Mutations in a minibinder against ribosomal protein uS5

The site poses a mixed chemical problem: a binder must satisfy the backbone hydrogen-bonding groups of a β-strand, cover nonpolar side chains and accommodate charged residues on neighboring helices. The target is small ribosomal subunit protein uS5 from Planctomycetota, possibly a single domain of it. Every structure and binding effect described here is computed, and none is measured.

Target sequence: MVQIRRCSCVVKGGRRFSFSALVVVGDKNGRVGWGYGKATEVPVAVEKAVKNADRNMTDVPLEGRTIPHQVVGRYGAAKVLLLPASPGTGIIAGETVRAVVDSLGVADILTKSRGSNNPINLVKATFDGLKRLRTRETVSRLRGVELS

Starting binder, 94 residues: QRYRYIYIFPLLNNAQLPKTKLAKRPQEMGRFRASNLSSVENIEREIREVENRIRDLEEDLEGASEEDREFIEILIQFFESILRILKRMLRKLQ

Modelled complex:
Amino acid sequence: MVQIRRCSCVVKGGRRFSFSALVVVGDKNGRVGWGYGKATEVPVAVEKAVKNADRNMTDVPLEGRTIPHQVVGRYGAAKVLLLPASPGTGIIAGETVRAVVDSLGVADILTKSRGSNNPINLVKATFDGLKRLRTRETVSRLRGVELS
Amino acid sequence: QRYRYIYIFPLLNNAQLPKTKLAKRPQEMGRFRASNLSSVENIEREIREVENRIRDLEEDLEGASEEDREFIEILIQFFESILRILKRMLRKLQ
Repeated sequence: MVQIRRCSCVVKGGRRFSFSALVVVGDKNGRVGWGYGKATEVPVAVEKAVKNADRNMTDVPLEGRTIPHQVVGRYGAAKVLLLPASPGTGIIAGETVRAVVDSLGVADILTKSRGSNNPINLVKATFDGLKRLRTRETVSRLRGVELS
Repeated sequence: QRYRYIYIFPLLNNAQLPKTKLAKRPQEMGRFRASNLSSVENIEREIREVENRIRDLEEDLEGASEEDREFIEILIQFFESILRILKRMLRKLQ
């Protein structure tokens, strides 16, 4: 038997409706954003999510069709592993992570998610990982300073 | 040439999901994905596809149980908001 939970958040004088939406946007050229919106009316929630996504854009270094190196992103119980992949691999990801990497402009990537299946936590964990990516040029400069 | 790409996911809780077998994957019924939103032809195609989706949901609403009407109405409102966004994007290109 599947356990079903009903929302019992009833406001005085009537039932209170709430709707939430998650938006991912990108240019397929290294710039990607996400947003969340919640409101009592569906159109208002969706517009909030789109506006939040437009304000929450991140530039991510890419290496051709893939990412420069592997990373692990975390948020709450969510853990998302992002691995570079060779040409022709395609995007190996669940729907939420796929939306992010596809909008980012990655054509070849391996991903693995664990822990939470909550889409918001997955997106946050994915962006945590993406923000840790560095170019080969940036890594060379850091190592050169350390080894000189 | 720049492309705009957008994914929109409704985040439905269990109280908002259908009570019957009307939809086998209710979390997937309201998903929206579009690409090439810098092209008038592509936006017009996406608008037609969203209009068709709304029409299909309105037909589903006529046959729906009282228990499932709220879910279908939420999806209709969701796609109507997407339609407004697409039409706004189209106006910006013209």

Each design is made from, and compared with, the best binder so far, called the template. All mutations are in the binder.

1. The mutations are p.Ile6Met and p.Phe9Glu, both in the first strand. Ile6 packs against target Val23 and Val25. Phe9 forms a backbone hydrogen bond with target Leu22 and contacts Leu22, Glu95 and Ala99. The pair appears to improve predicted binding and enters the template. Met6 retains Val25, and Glu9 keeps only the backbone bond. Binder Arg33 gains a salt bridge to target Glu95, while Tyr5 and Tyr7 reach target Ala99 and Glu95, respectively. Tyr7 loses its hydrogen bond to target Asp102, and Pro10 and Leu12 leave target Phe19. Removing the ring may let neighbors settle against the target helix, but neither mutation is tested alone.

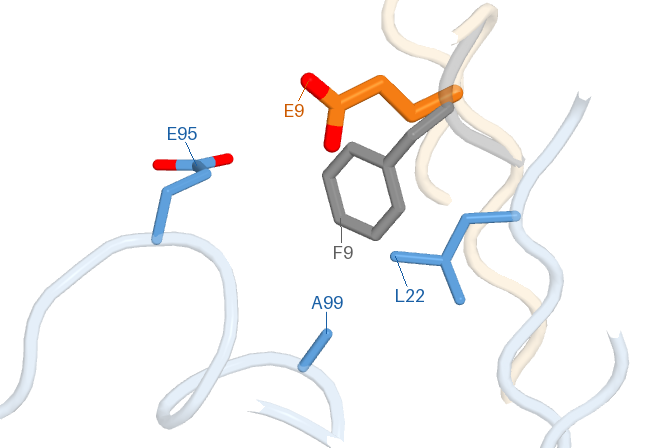
The p.Phe9Glu site with target Leu22, Glu95 and Ala99; the old side chain is gray, the new one orange and target residues blue. Here and below, any dashes link polar atoms that lie close in one sampled model; the description keeps to bonds found in a majority of the models.

2. In p.Arg31Lys with p.Arg88Tyr, the original loop residue Arg31 rests against target Glu95, and Arg88, in the second helix, forms a salt bridge with target Glu47. If edited this way, the binder is expected to bind far less strongly. The pose shifts, neither new residue holds a steady contact, and binder Arg4 loses its backbone bond to target Gly26. Tyrosine cannot replace the charge pairing, which may contribute.

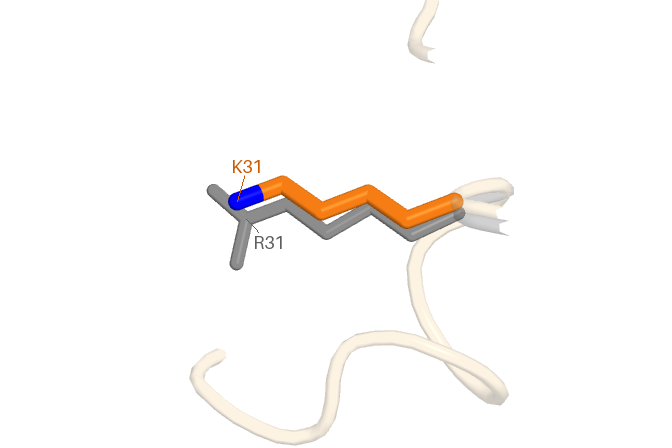
The p.Arg31Lys site in superposed models, with no target residue close enough to draw.

3. This design carries p.Met6Leu and p.Tyr7Ile. Met6 touches target Val25, while Tyr7 pairs its backbone with target Val24 and lies against Val24, Glu95 and Ala99. Predicted affinity goes sharply down. The binder docks differently, with Leu6 grazing target Val23 and Ile7 meeting target Met1. Both replacements are nonpolar, so the strand may need particular shapes as well as hydrophobicity.

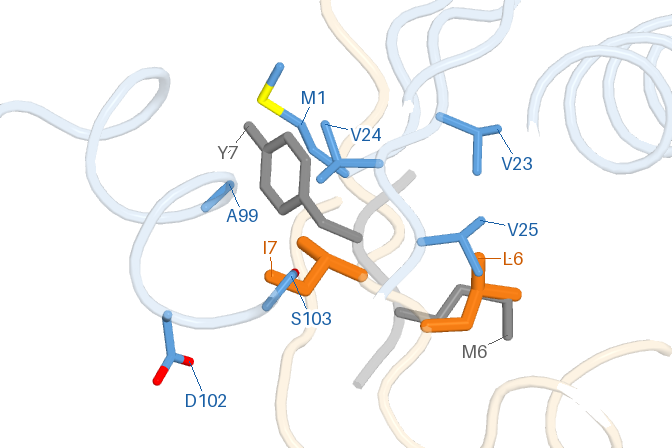
The p.Met6Leu and p.Tyr7Ile sites with target residues including Met1, Val23, Val24 and Val25.

4. Mutations p.Tyr5Phe and p.Tyr7Gln replace two strand tyrosines. Tyr5 bonds through its backbone to target Gly26 and packs against Lys28, Ala99, Asp102 and Ser103; Tyr7 spans target Val24, Glu95 and Ala99. All told, the variant binds much more weakly in the model. In a different pose, Phe5 pairs with target Met1, and Gln7 only brushes Met1, Gln3 and Leu22. Loss of the ring at position 7 is a plausible cause shared with design 3.

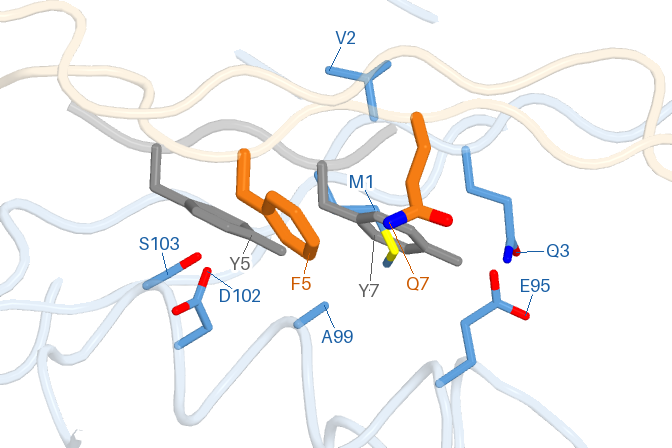
The p.Tyr5Phe and p.Tyr7Gln sites with target residues including Met1, Gln3, Glu95 and Ala99.

5. Here p.Leu11Ala accompanies p.Gln77Glu. Leu11, just beyond the first strand, forms a backbone bond with target Ser20 and nestles among Ser20, Ala21, Leu22, Tyr36, Pro119 and Ile120. Helical Gln77 touches target Val42. According to the prediction, the pair makes the binder far worse at holding the target. The binder repositions, placing Ala11 by target Ser18 and Lys38 and leaving Glu77 with only glancing contacts. Alanine is probably too small for the largely nonpolar pocket, and a charge beside Val42 may also cost.

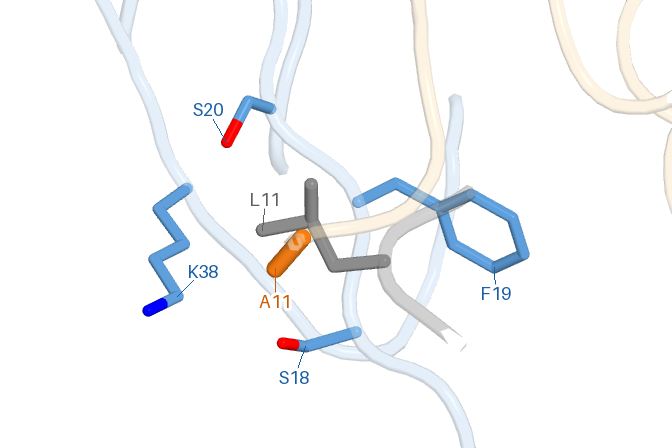
The p.Leu11Ala site in superposed models, with target Ser18, Phe19, Ser20 and Lys38.

6. The mutations are p.Tyr5Ala and p.Glu70Arg. Tyr5 lies against target Lys28, Ala99, Asp102 and Ser103, while Glu70, in the second helix, only skims target Phe17. This pair appears to improve computed binding and is carried forward. Ala5 preserves the backbone bond to target Gly26 and the contacts with Lys28 and Ser103, and Arg70 packs against Phe17. Binder Tyr3 gains target Asp54 and Ser35 bonds to target Lys28, although binder Arg33 sits near the like-charged target Arg98. The smaller side chain may admit the Ser35 loop, and arginine suits an aromatic face, but their contributions cannot be separated.

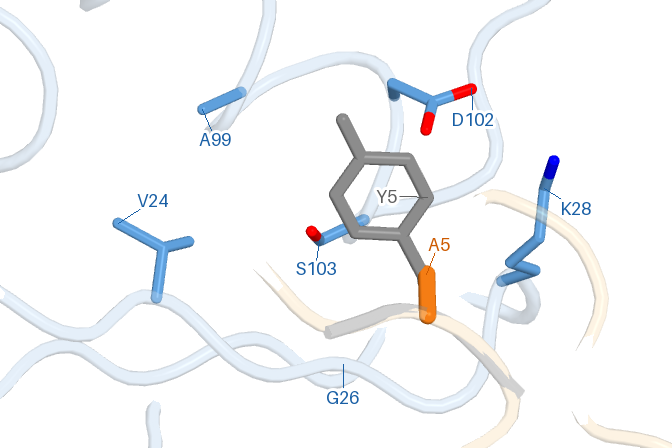
The p.Tyr5Ala site with target residues including Gly26, Lys28, Asp102 and Ser103.

7. Two loop serines change in p.Ser35Lys and p.Ser39Thr. Ser35 makes a backbone hydrogen bond to target Lys28 and another hydrogen bond to Asp102, whereas Ser39 has no steady partner. With these mutations, the binder is predicted to bind far less strongly. It adopts another pose, with Lys35 against target Glu95 and Thr39 still unengaged. A long side chain may not fit where serine makes its short polar contacts.

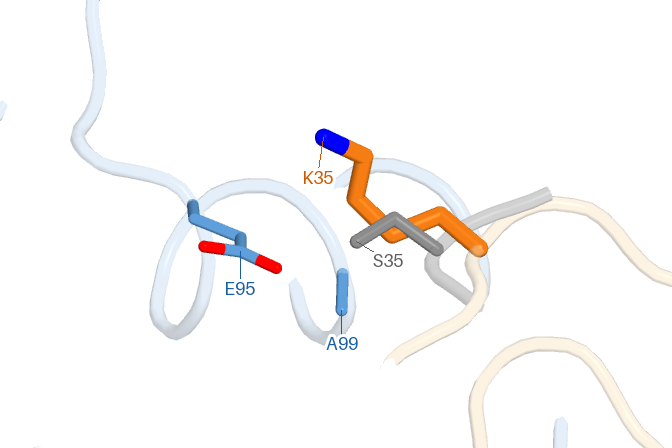
The p.Ser35Lys site in superposed models, with target Glu95 and Ala99.

8. This design combines p.Arg4Met and p.Ser35Val. Arg4 pairs its backbone with target Gly26 and contacts Asp27 and Lys28, while Ser35 bonds to target Lys28 and Asp102. Modelled affinity falls steeply. In a new pose, Met4 lies on target Val23, Val25 and Val50, and Val35 on Ala99. Nonpolar replacements may favor competing hydrophobic contacts, and valine, like lysine, lacks the serine hydroxyl.

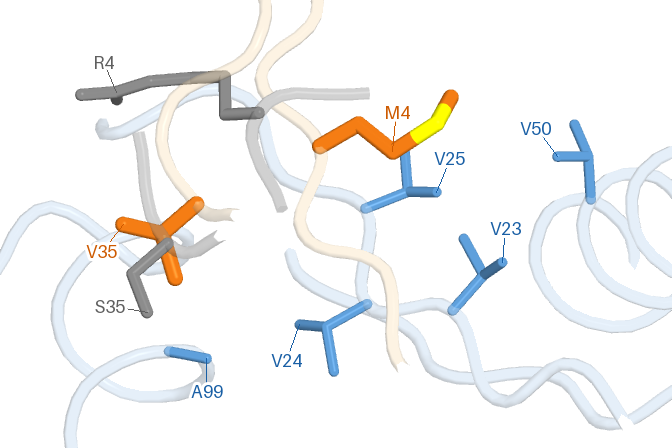
The p.Arg4Met and p.Ser35Val sites in superposed models, with target residues including Val23, Val25, Val50 and Ala99.

9. The mutations are p.Arg4Lys and p.Asn14Pro. Arg4 engages target Gly26, Asp27 and Lys28, and loop residue Asn14 has no stable contact. Overall, the variant is predicted to bind about as well as the template, which is retained. Lys4 keeps the Gly26 bond and the Asp27 contact, and Pro14 remains free. Either long cation seems adequate beside the acidic Asp27.

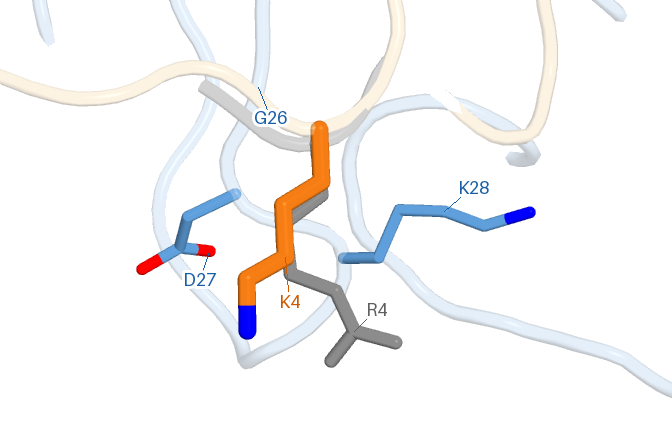
The p.Arg4Lys site with target Gly26, Asp27 and Lys28.

10. Here p.Gln16Met joins p.Glu62Arg. Loop residue Gln16 hydrogen-bonds to the backbone of target Ser18 and touches Phe19; Glu62, in the first helix, has no steady partner. By the prediction, the binder is no better or worse at holding the target, so the template stands. Met16 trades the hydrogen bond for packing on both target Phe17 and Phe19, plausibly an even exchange. Arg62 also makes no lasting contact.

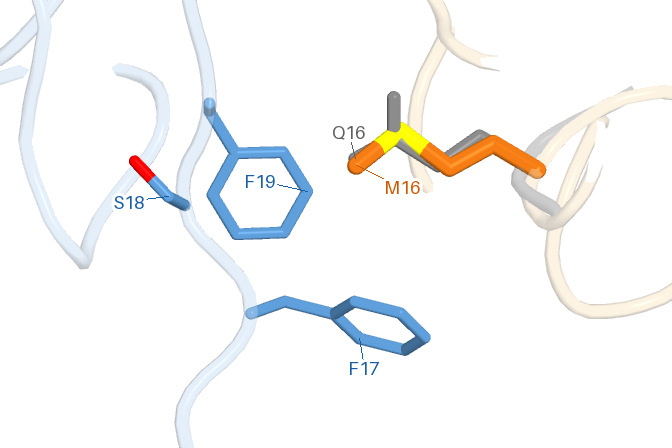
The p.Gln16Met site with target Phe17, Ser18 and Phe19.

11. This design pairs p.Gln16Met with p.Ile85His. Gln16 meets target Ser18 and Phe19, while helical Ile85 lightly touches target Val46, Glu47 and Val50. The combination appears to impair predicted binding severely. The model finds no reliable placement, so new contacts cannot be assigned. Since Met16 is tolerated in design 10, His85 is the likelier cause. A polar ring may suit the valine surface poorly or disturb the binder's own packing.

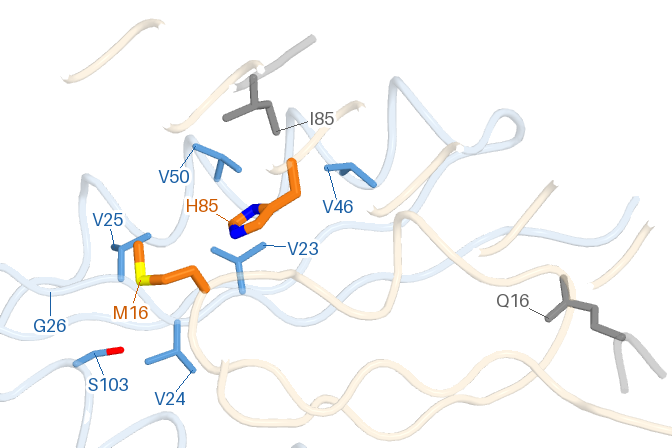
The p.Gln16Met and p.Ile85His variant laid onto the template pose, with target residues including Val23, Val25, Val46 and Val50.

12. The mutations are p.Tyr7Gln and p.Arg31Lys. Tyr7 covers target Val24, Glu95 and Ala99, and Arg31 also touches Glu95. So edited, the binder is expected to bind much less strongly. Gln7 keeps the Val24 backbone bond and adds hydrogen bonds to target Met1, Val2 and Asp102, while Lys31 forms a salt bridge with Glu95. However, the pose shifts, binder Ile8 leaves target Val23, and Glu9 loses its bond to target Leu22. The added polar contacts apparently cannot offset the disturbed strand pairing.

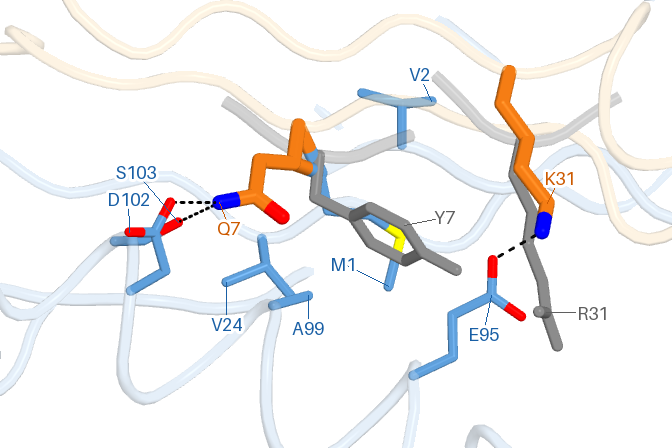
The p.Tyr7Gln and p.Arg31Lys sites with target residues including Met1, Val24, Glu95 and Asp102.

13. In p.Gln16Arg with p.Arg88Gln, the original Gln16 engages target Ser18 and Phe19, and Arg88 pairs with target Glu47. Computed affinity goes down. Arg16 moves onto target Phe17, binder Arg70 loses that ring, and Gln88 finds no steady partner. The two arginines may compete for Phe17, and the Glu47 salt bridge is absent, as in design 2.

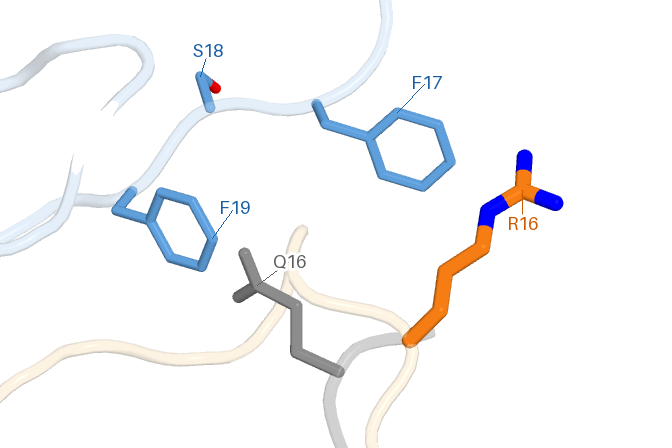
The p.Gln16Arg site with target Phe17, Ser18 and Phe19.

14. This design carries p.Ala5Asn and p.Arg33Lys. Ala5 meets target Gly26, Lys28 and Ser103. Arg33, in the second strand, forms a salt bridge with target Glu95 and packs against Arg98. On balance, the variant binds more weakly in the model. Asn5 keeps the alanine's contacts and adds a hydrogen bond to target Asp102, but Lys33 disengages and binder Ser35 loses both its hydrogen bonds. Asparagine may displace that serine, and lysine may be too short to reach Glu95.

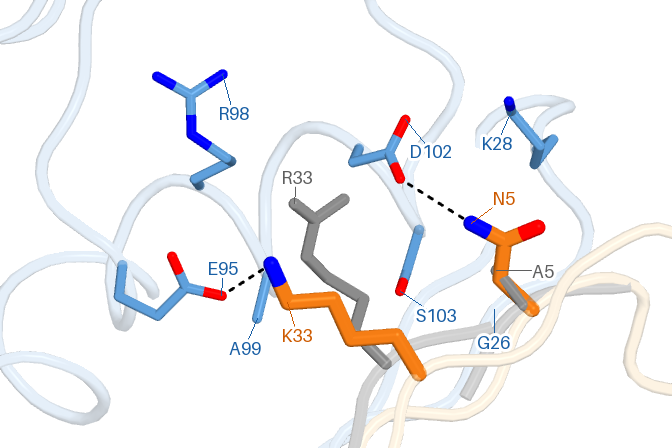
The p.Ala5Asn and p.Arg33Lys sites with target residues including Lys28, Glu95, Arg98 and Asp102.

15. The mutations are p.Met6Ile and p.Leu11Asn. Met6 contacts target Val25, and Leu11 fills the pocket lined by target Leu22, Tyr36, Pro119 and Ile120. The prediction is that they make the binder far worse at holding the target. In a different pose, Ile6 grazes target Leu22 and Val23, while Asn11 hydrogen-bonds to target Ser18 and Ser20. Isoleucine is compatible with the starting pose, so the likelier cause is losing leucine's nonpolar bulk, as in design 5.

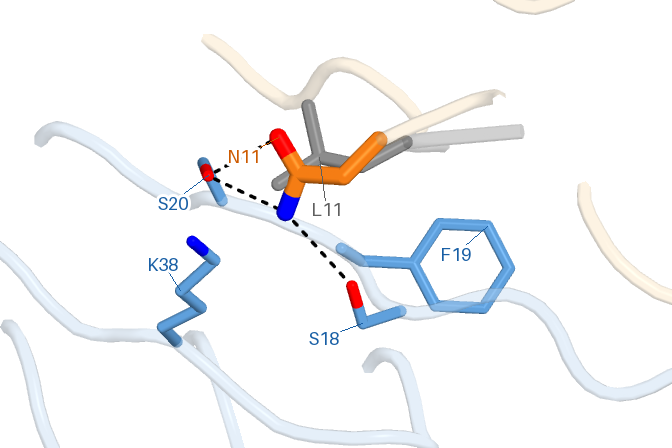
The p.Leu11Asn site in superposed models, with target Ser18, Phe19, Ser20 and Lys38.

The best binder overall is design 6, carrying p.Tyr5Ala, p.Ile6Met, p.Phe9Glu and p.Glu70Arg. It is predicted to bind far better than the starting binder, with a confidently modelled interface.

Final sequence: QRYRAMYIEPLLNNAQLPKTKLAKRPQEMGRFRASNLSSVENIEREIREVENRIRDLEEDLEGASEEDRRFIEILIQFFESILRILKRMLRKLQ

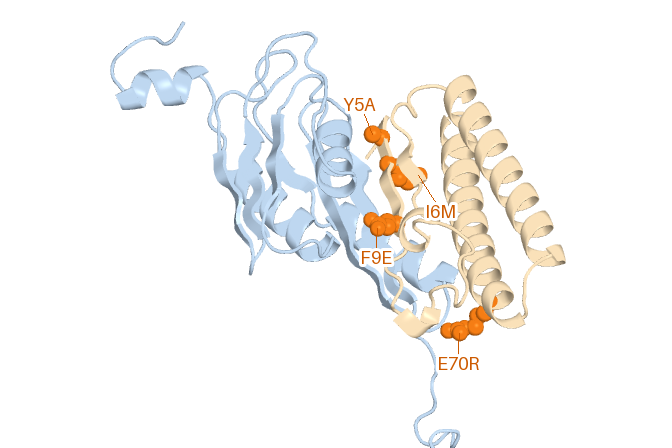
The final complex, with the target pale blue, the binder pale orange and side chains that differ from the start as orange spheres.

The predictions favor a binder whose residues 4 to 11 pair through their backbone with target Gly26, Val24, Leu22 and Ser20. Along this stretch, they favor a long cation at 4, a small side chain at 5, nonpolar residues at 6 and 8, tyrosine at 7 and leucine in the pocket at 11. Position 9 does not need a ring, and 16 accepts glutamine or methionine. Around the strand, the preferred binder places Ser35 by target Asp102, Arg31 and Arg33 by target Glu95, Arg70 on target Phe17 and Arg88 by target Glu47. Binder Ile74 and Phe78 cover target Phe19 and Val46.

Because the mutations come in pairs, these individual preferences remain inferences. The predictions argue against small or polar residues at 11, histidine at 85, replacing Tyr7 or Ser35, and trading the arginines at 31 and 33 for lysine. They also disfavor removing the charge at 88, or gaining local hydrogen bonds at the expense of the strand pairing.